Fitting a minibinder to a Roadblock/LC7 protein

How does a small protein grip a surface that mixes greasy side chains, small polar groups, negative charge and exposed backbone? It has to cover the nonpolar parts while giving polar groups something in return for the water they lose. That is the problem posed by this site on a Roadblock/LC7 family protein from Nitrososphaerota. All structures and binding effects here are computed predictions, not laboratory measurements.

The target sequence: MNYTKLCSLVSGLEPAIRGVFVYHFSGELLAGGMLEDVKSYLPNEEITKSIRNTISRWKSRESLYPFLGTGKYSITEYEKIKRITFLLETHVILVISMEVEVDHDLVIKKVLQLIKQKI

The starting minibinder, 68 residues long: SPEIEAAVDRAVAAYRESRKRFFHAETEEEARAIKRALAEESGGEGFWLLLPEPDSSGVPISIHPNRQ

Predicted starting complex, target first:
């Protein structure tokens, strides 16, 4: 899967997407970033902690896969932003940050189609 | 910088000749030079940057078309 191209396509799905990132479970950023005119609400050390916690939650879900199948996505909404995470492949996640008014159901549908199409 | 000028020339050539619309760069300076040149070549068609976090070693800056 071409992670850089995926991030580019996802960032164009809705006008108020804030950032699109692909992380390995090691915490390494593999592709993507913030849209150029978007300012993060978080300082860098809080970004790192938030991603580490997100990865930890995805790791803990793995014990359920023999019973429930593999995870697909998770969404968290804060008062100021929404974040959706997707399992792209073994130990690789896609993270999307967006404004709260974005239709996250539409974003999820479009992203799942992109993942299925093997871009 | 000669390296940036060469990267811009390659991006513009790819845009014109092979209809490439997705690009990447190693530095923000290079990325913005490419974005500027592509805007001129496309008659103002918008290109956007995805900017990796500081200290993200080896992650390219993406330059992609403005959607819609």
């Amino acid at each position: 899967m071409n992670y850089t191209k995926l991030c580019s396509l996802v960032s164009g799905l809705e006008p108020a997407i804030r950032g699109v990132f692909v992380y390995h479970f090691s915490g390494e950023l593999l592709a993507g970033g913030m849209l150029e005119d978007v300012k993060s609400y978080l300082p860098n050390e809080e970004i790192t902690k938030s991603i580490r916690n997100t990865i930890s939650r995805w790791k803990s879900r793995e014990s359920l896969y023999p019973f429930l199948g593999t995870g697909k996505y998770s969404i968290t909404e804060y008062e100021k932003i929404k974040r959706i995470t997707f399992l792209l492949e073994t130990h690789v996640i896609l993270v999307i940050s967006m404004e709260v008014e974005v239709d996250h159901d539409l974003v999820i549908k479009k992203v799942l189609q992109l993942i299925k199409q093997k871009i | 910088s000669p390296e940036i000028e060469a990267a811009v020339d390659r991006a513009v050539a790819a845009y014109r000749e092979s209809r490439k619309r997705f690009f990447h760069a190693e530095t923000e300076e290079e990325a913005r030079a490419i974005k500027r040149a592509l805007a001129e070549e496309s008659g103002g068609e918008g290109f956007w940057l995805l900017l990796p976090e500081p200290d993200s070693s080896g992650v390219p800056i993406s330059i992609h078309p403005n959607r819609q």

Each round makes one substitution in the parent sequence, meaning the best binder so far.

Round 1. Binder loop residue Ser56 rests against target Leu29. What does p.Ser56Met do to binding?

Prediction: Greatly reduced binding. The variant has no reliable placement on the target, and Ser56 stays. Perhaps methionine is too long for this spot.

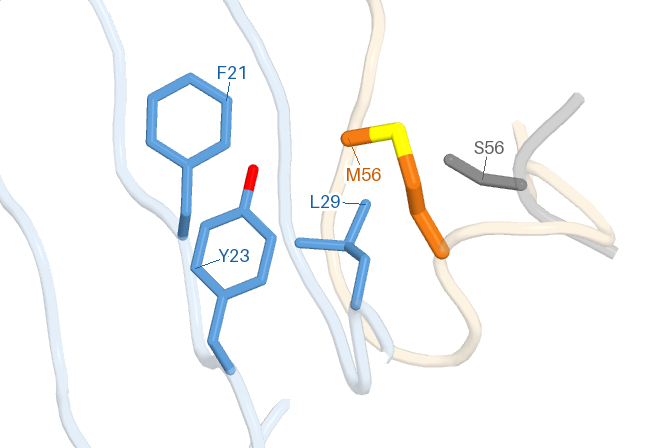
Here p.Ser56Met is overlaid on the parent's pose near target Phe21, Tyr23 and Leu29, with the old side chain gray, the new one orange and target residues blue. The close-ups each come from a single predicted structure, whose polar contacts are dashed; only those that persist from model to model count as bonds in the text.

Round 2. His24, in the binder's first strand, makes no lasting contact with the target. Is p.His24Thr a favourable change?

Prediction: Yes, favourable, and it enters the parent sequence. Thr24 only grazes target Thr4, while binder Leu50 loses contact with target Gly32 and Gly33, and binder Glu53 loses its hydrogen bond to target Tyr23. The contacts do not explain the gain, though threonine's preference for strands may help.

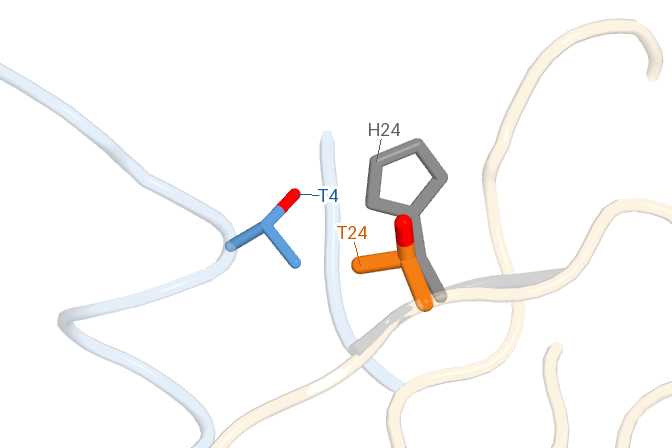
The p.His24Thr substitution beside target Thr4.

Round 3. Leu50, in the binder's second strand, nestles against target Cys7, Ser11 and Leu35. Does binding drop with p.Leu50Tyr?

Prediction: Yes, it drops sharply, and leucine stays. No convincing complex forms, possibly because tyrosine's rigid ring cannot fit where leucine does.

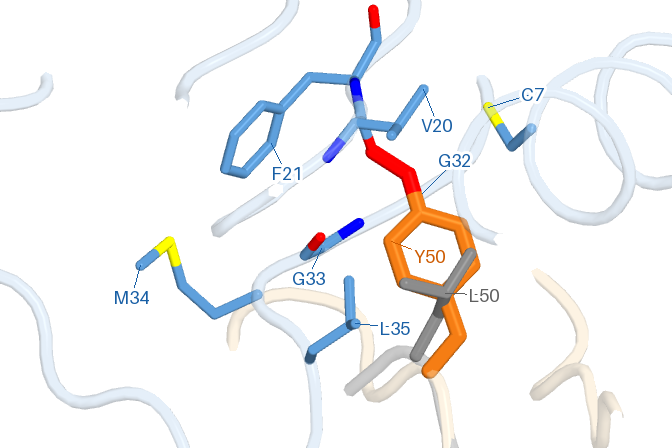
The p.Leu50Tyr substitution among target Cys7, Val20, Gly33 and Leu35.

Round 4. Pro52, in the loop after that binder strand, lightly brushes target Leu29, Gly32 and Gly33. What is the expected effect of p.Pro52Ser?

Prediction: Expected to diminish binding greatly, so proline stays. The bound arrangement becomes uncertain. Proline restricts the backbone, and may matter more for shaping the loop than for touching the target.

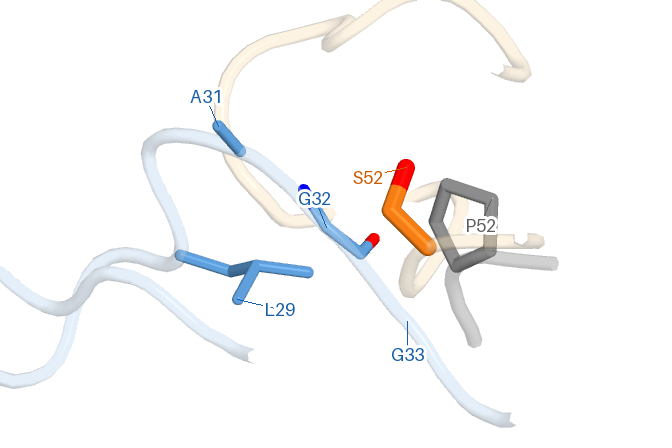
The p.Pro52Ser substitution overlaid on the parent's pose near target Leu29, Gly32 and Gly33.

Round 5. Leu49, in the binder's second strand, lies against target Glu36 and hydrogen-bonds to it through the backbone. How does p.Leu49Lys affect binding?

Prediction: Much weaker binding, with no dependable docking; the parent sequence stands. Lysine could in principle pair with the glutamate, but leucine's nonpolar shape seems more useful here.

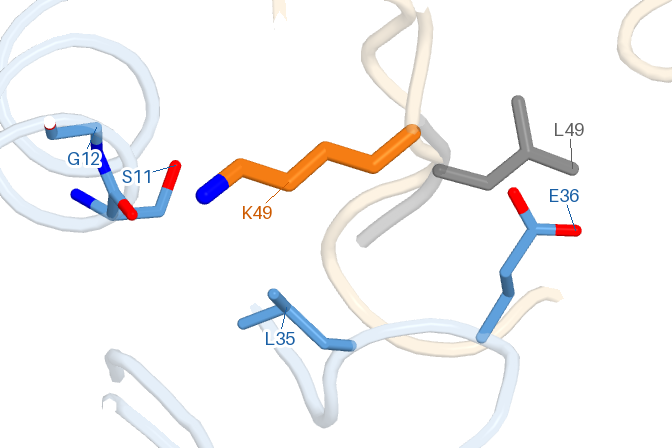
The p.Leu49Lys substitution overlaid on the parent's pose near target Leu35 and Glu36.

Round 6. Trp48, on the same binder strand, covers target Leu35, Glu36 and Asp37. Is p.Trp48Ser favourable for binding?

Prediction: Yes, favourable, and it joins Thr24 in the parent sequence. Ser48 only skims target Leu35 and Glu36, but binder Leu50 regains target Gly32, and binder His64 now presses against target Ser11. Removing the bulky ring may let the rest of the interface settle.

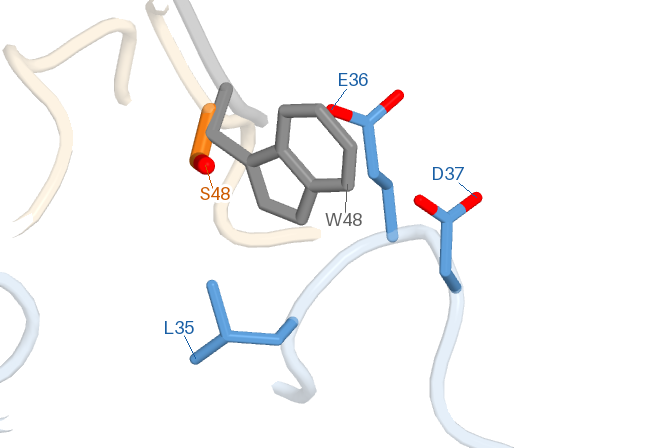
The p.Trp48Ser substitution beside target Leu35, Glu36 and Asp37.

Round 7. Binder Pro52 still sits lightly on target Leu29, Gly32 and Gly33. Does binding fall with p.Pro52Gln?

Prediction: Yes, it falls steeply, and proline is kept. Gln52 hydrogen-bonds to the backbone of target Gly32, which apparently cannot make up for losing proline's constraint on the loop.

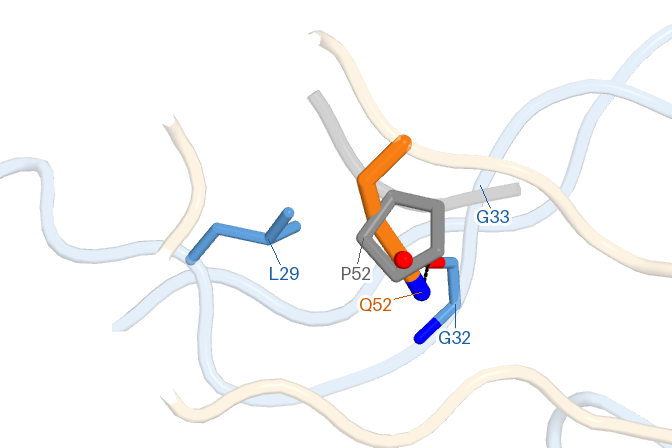
The p.Pro52Gln substitution near target Leu29, Gly32 and Gly33.

Round 8. Leu51, in the binder's second strand, forms a backbone-to-backbone hydrogen bond with target Met34 and leans on target Glu36. What should we expect from p.Leu51Phe?

Prediction: Diminished binding, so leucine stays. Phe51 keeps these interactions, while binder Arg67 loses contact with target Glu14. The local contacts offer no clear explanation.

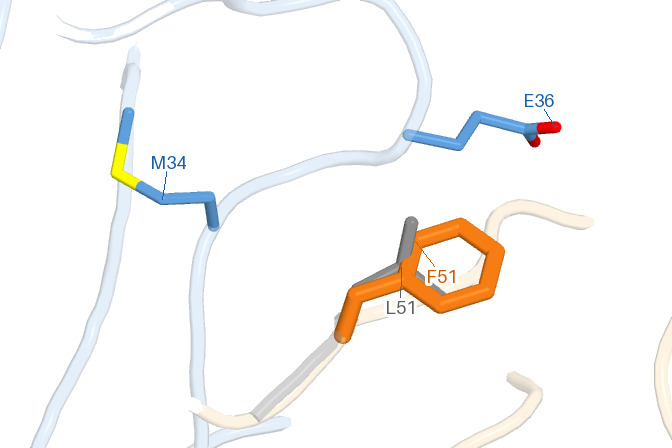
The p.Leu51Phe substitution beside target Met34 and Glu36.

Round 9. Binder Leu50 now fits against target Cys7, Ser11, Gly32 and Leu35. What is the consequence of p.Leu50Met?

Prediction: Reduced binding, and the parent sequence stands. Met50 keeps target Cys7 and Gly32 and reaches Gly33, but gives up Ser11 and Leu35. Binder Arg67 gains contact with target Ser11 and Gly12 and a hydrogen bond to the Glu14 backbone, without rescuing the variant. Branched leucine probably fills this patch better than a linear chain or a ring.

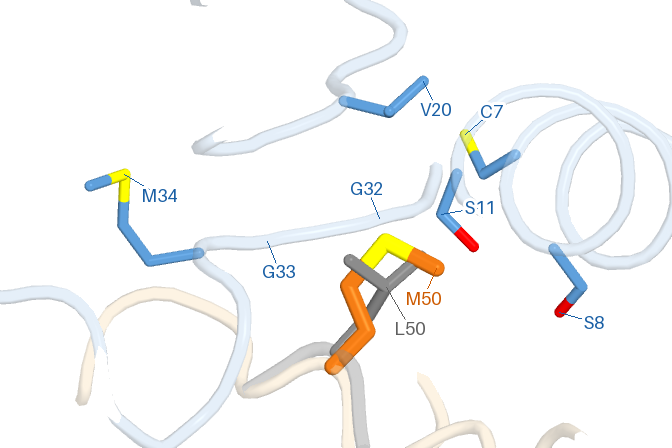
The p.Leu50Met substitution among target Cys7, Ser11, Gly32 and Gly33.

Round 10. Gln68, at the binder's C-terminus, has no consistent partner on the target. Would p.Gln68Arg be favourable?

Prediction: About neutral, and it is not carried forward. Arg68 just brushes target Pro15, and binder Arg67 picks up target Gly12. The chain end is probably too peripheral to matter much.

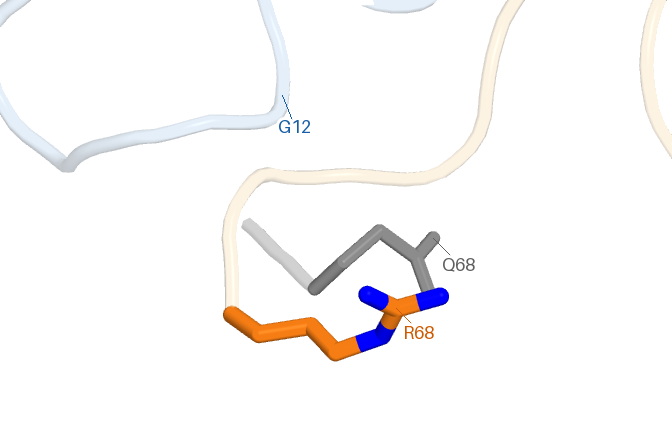
The p.Gln68Arg substitution with target Gly12.

Round 11. Back in the binder loop, Pro52 grazes target Leu29, Gly32 and Gly33. Does p.Pro52Lys lower binding?

Prediction: Yes, by a large margin, so proline remains. Lys52 scarcely meets target Gly32 and Gly33. Binder Arg67 gains target Gly12, while binder Phe22 loses target Lys5. Small, polar and charged replacements all fare badly, which points to a role for proline's ring.

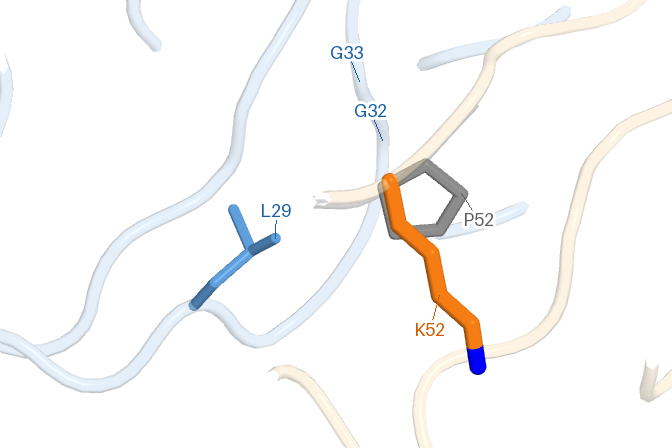
The p.Pro52Lys substitution near target Leu29, Gly32 and Gly33.

Round 12. With Ser48 in the parent sequence, binder Leu50 contacts target Cys7, Ser11, Gly32 and Leu35. What is the expected effect of p.Leu50Tyr in this background?

Prediction: Expected to diminish binding greatly, as before, and leucine is kept. Again no trustworthy complex emerges, suggesting that a smaller residue at binder position 48 makes no room for tyrosine.

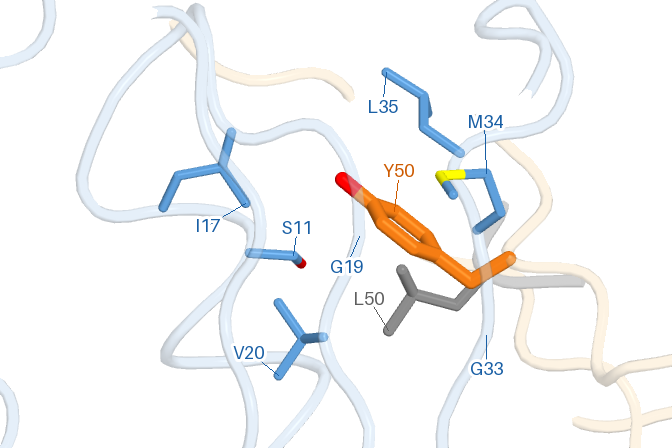
The p.Leu50Tyr substitution among target Ser11, Val20, Gly33 and Leu35.

Round 13. Binder Leu49 holds target Glu36 through packing and backbone hydrogen bonds. What does p.Leu49Val mean for binding?

Prediction: Greatly reduced binding, with no well-defined placement; Leu49 stays. Valine is nonpolar but shorter, and branches closer to the backbone. Taken with the lysine result, this suggests that leucine's particular shape helps position the strand.

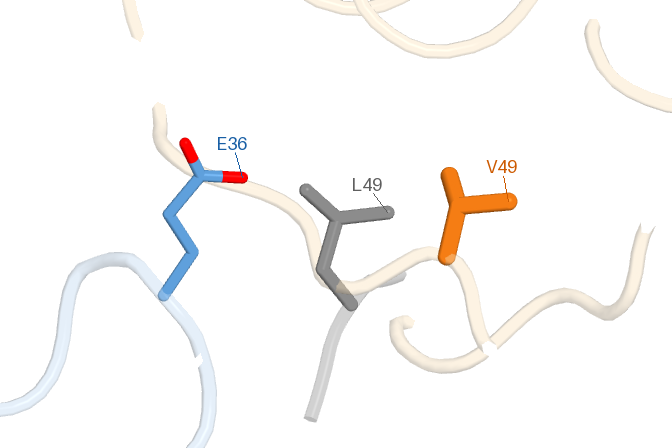
The p.Leu49Val substitution beside target Glu36.

Round 14. Ser62, in the binder's third strand, hydrogen-bonds to target Ser8. Is p.Ser62Thr a favourable change?

Prediction: No, unfavourable, and serine is kept. Thr62 loses that bond and makes only glancing contact with target Thr4 and Ser8, while binder Phe22 loses target Lys5. The added methyl group may turn the hydroxyl away from its partner.

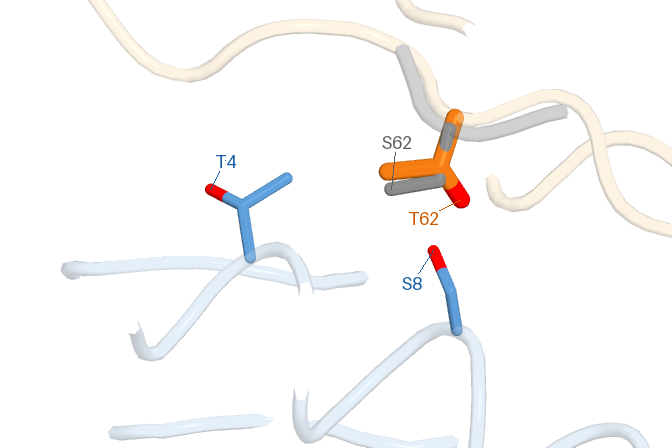
The p.Ser62Thr substitution near target Thr4 and Ser8.

Round 15. Binder Leu51 pairs with the backbone of target Met34 and rests on target Glu36. Does binding drop with p.Leu51Arg?

Prediction: Yes, it drops, and the parent sequence stands. Arg51 keeps these interactions and adds a hydrogen bond to the backbone of target Glu36, so the contacts do not explain the loss. Like phenylalanine, arginine may be larger than suits this position.

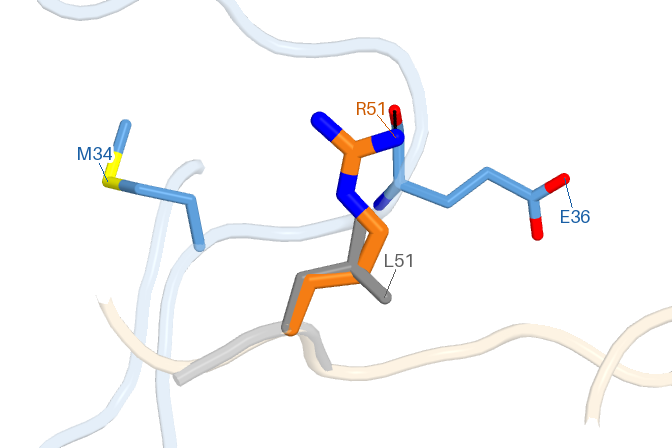
The p.Leu51Arg substitution beside target Met34 and Glu36.

Round 16. Arg67, in the binder's tail, lies against target Leu13 and Glu14. What effect is expected from p.Arg67Pro?

Prediction: Expected to enhance binding, and it is carried forward. Pro67 settles against target Gly12, Glu14 and Pro15, although binder His64 loses its hydrogen bond to target Ser11. The compact ring may stiffen the tail while fitting the spot where the target's helix gives way to a loop.

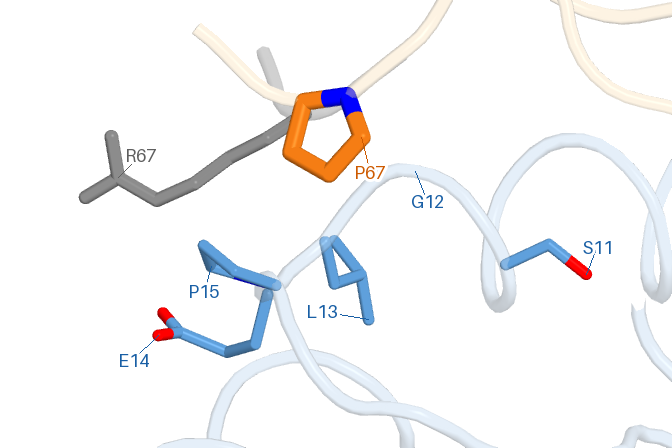
The p.Arg67Pro substitution near target Gly12, Leu13, Glu14 and Pro15.

The best design overall combines p.His24Thr, p.Trp48Ser and p.Arg67Pro. It ranks far above the starting design in the predictions, and its interface is modelled with confidence.

Its sequence: SPEIEAAVDRAVAAYRESRKRFFTAETEEEARAIKRALAEESGGEGFSLLLPEPDSSGVPISIHPNPQ

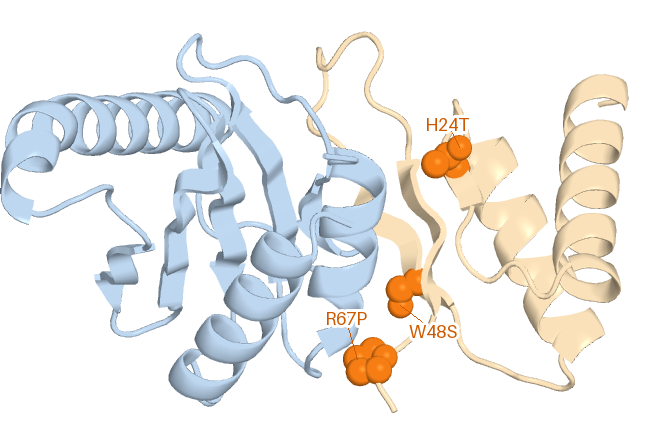
The whole final complex, with the target pale blue, the binder pale orange and side chains that differ from the start as orange spheres.

So what does this target want? The predictions favour a binder strand whose positions 49 and 51 pair with the backbone of target Glu36 and Met34, with leucine at both and at position 50, which meets target Cys7, Ser11, Gly32 and Leu35. Proline is preferred at binder positions 52 and 67, serine at 48, 56 and 62, and threonine at 24.

Other binder residues support the modelled interface but are untested here. Arg32 and Lys35 form salt bridges with target Glu36, Phe22 and His64 lie on the target helix around Ser8, and Val59 covers target Leu29 to Ala31.

The predictions argue against replacing binder Leu49, Leu50, Leu51 or Pro52, and against extra bulk at positions 48, 56 and 62. Along the central strand and the loop after it, they seem to reward shape more than an added hydrogen bond or a complementary charge.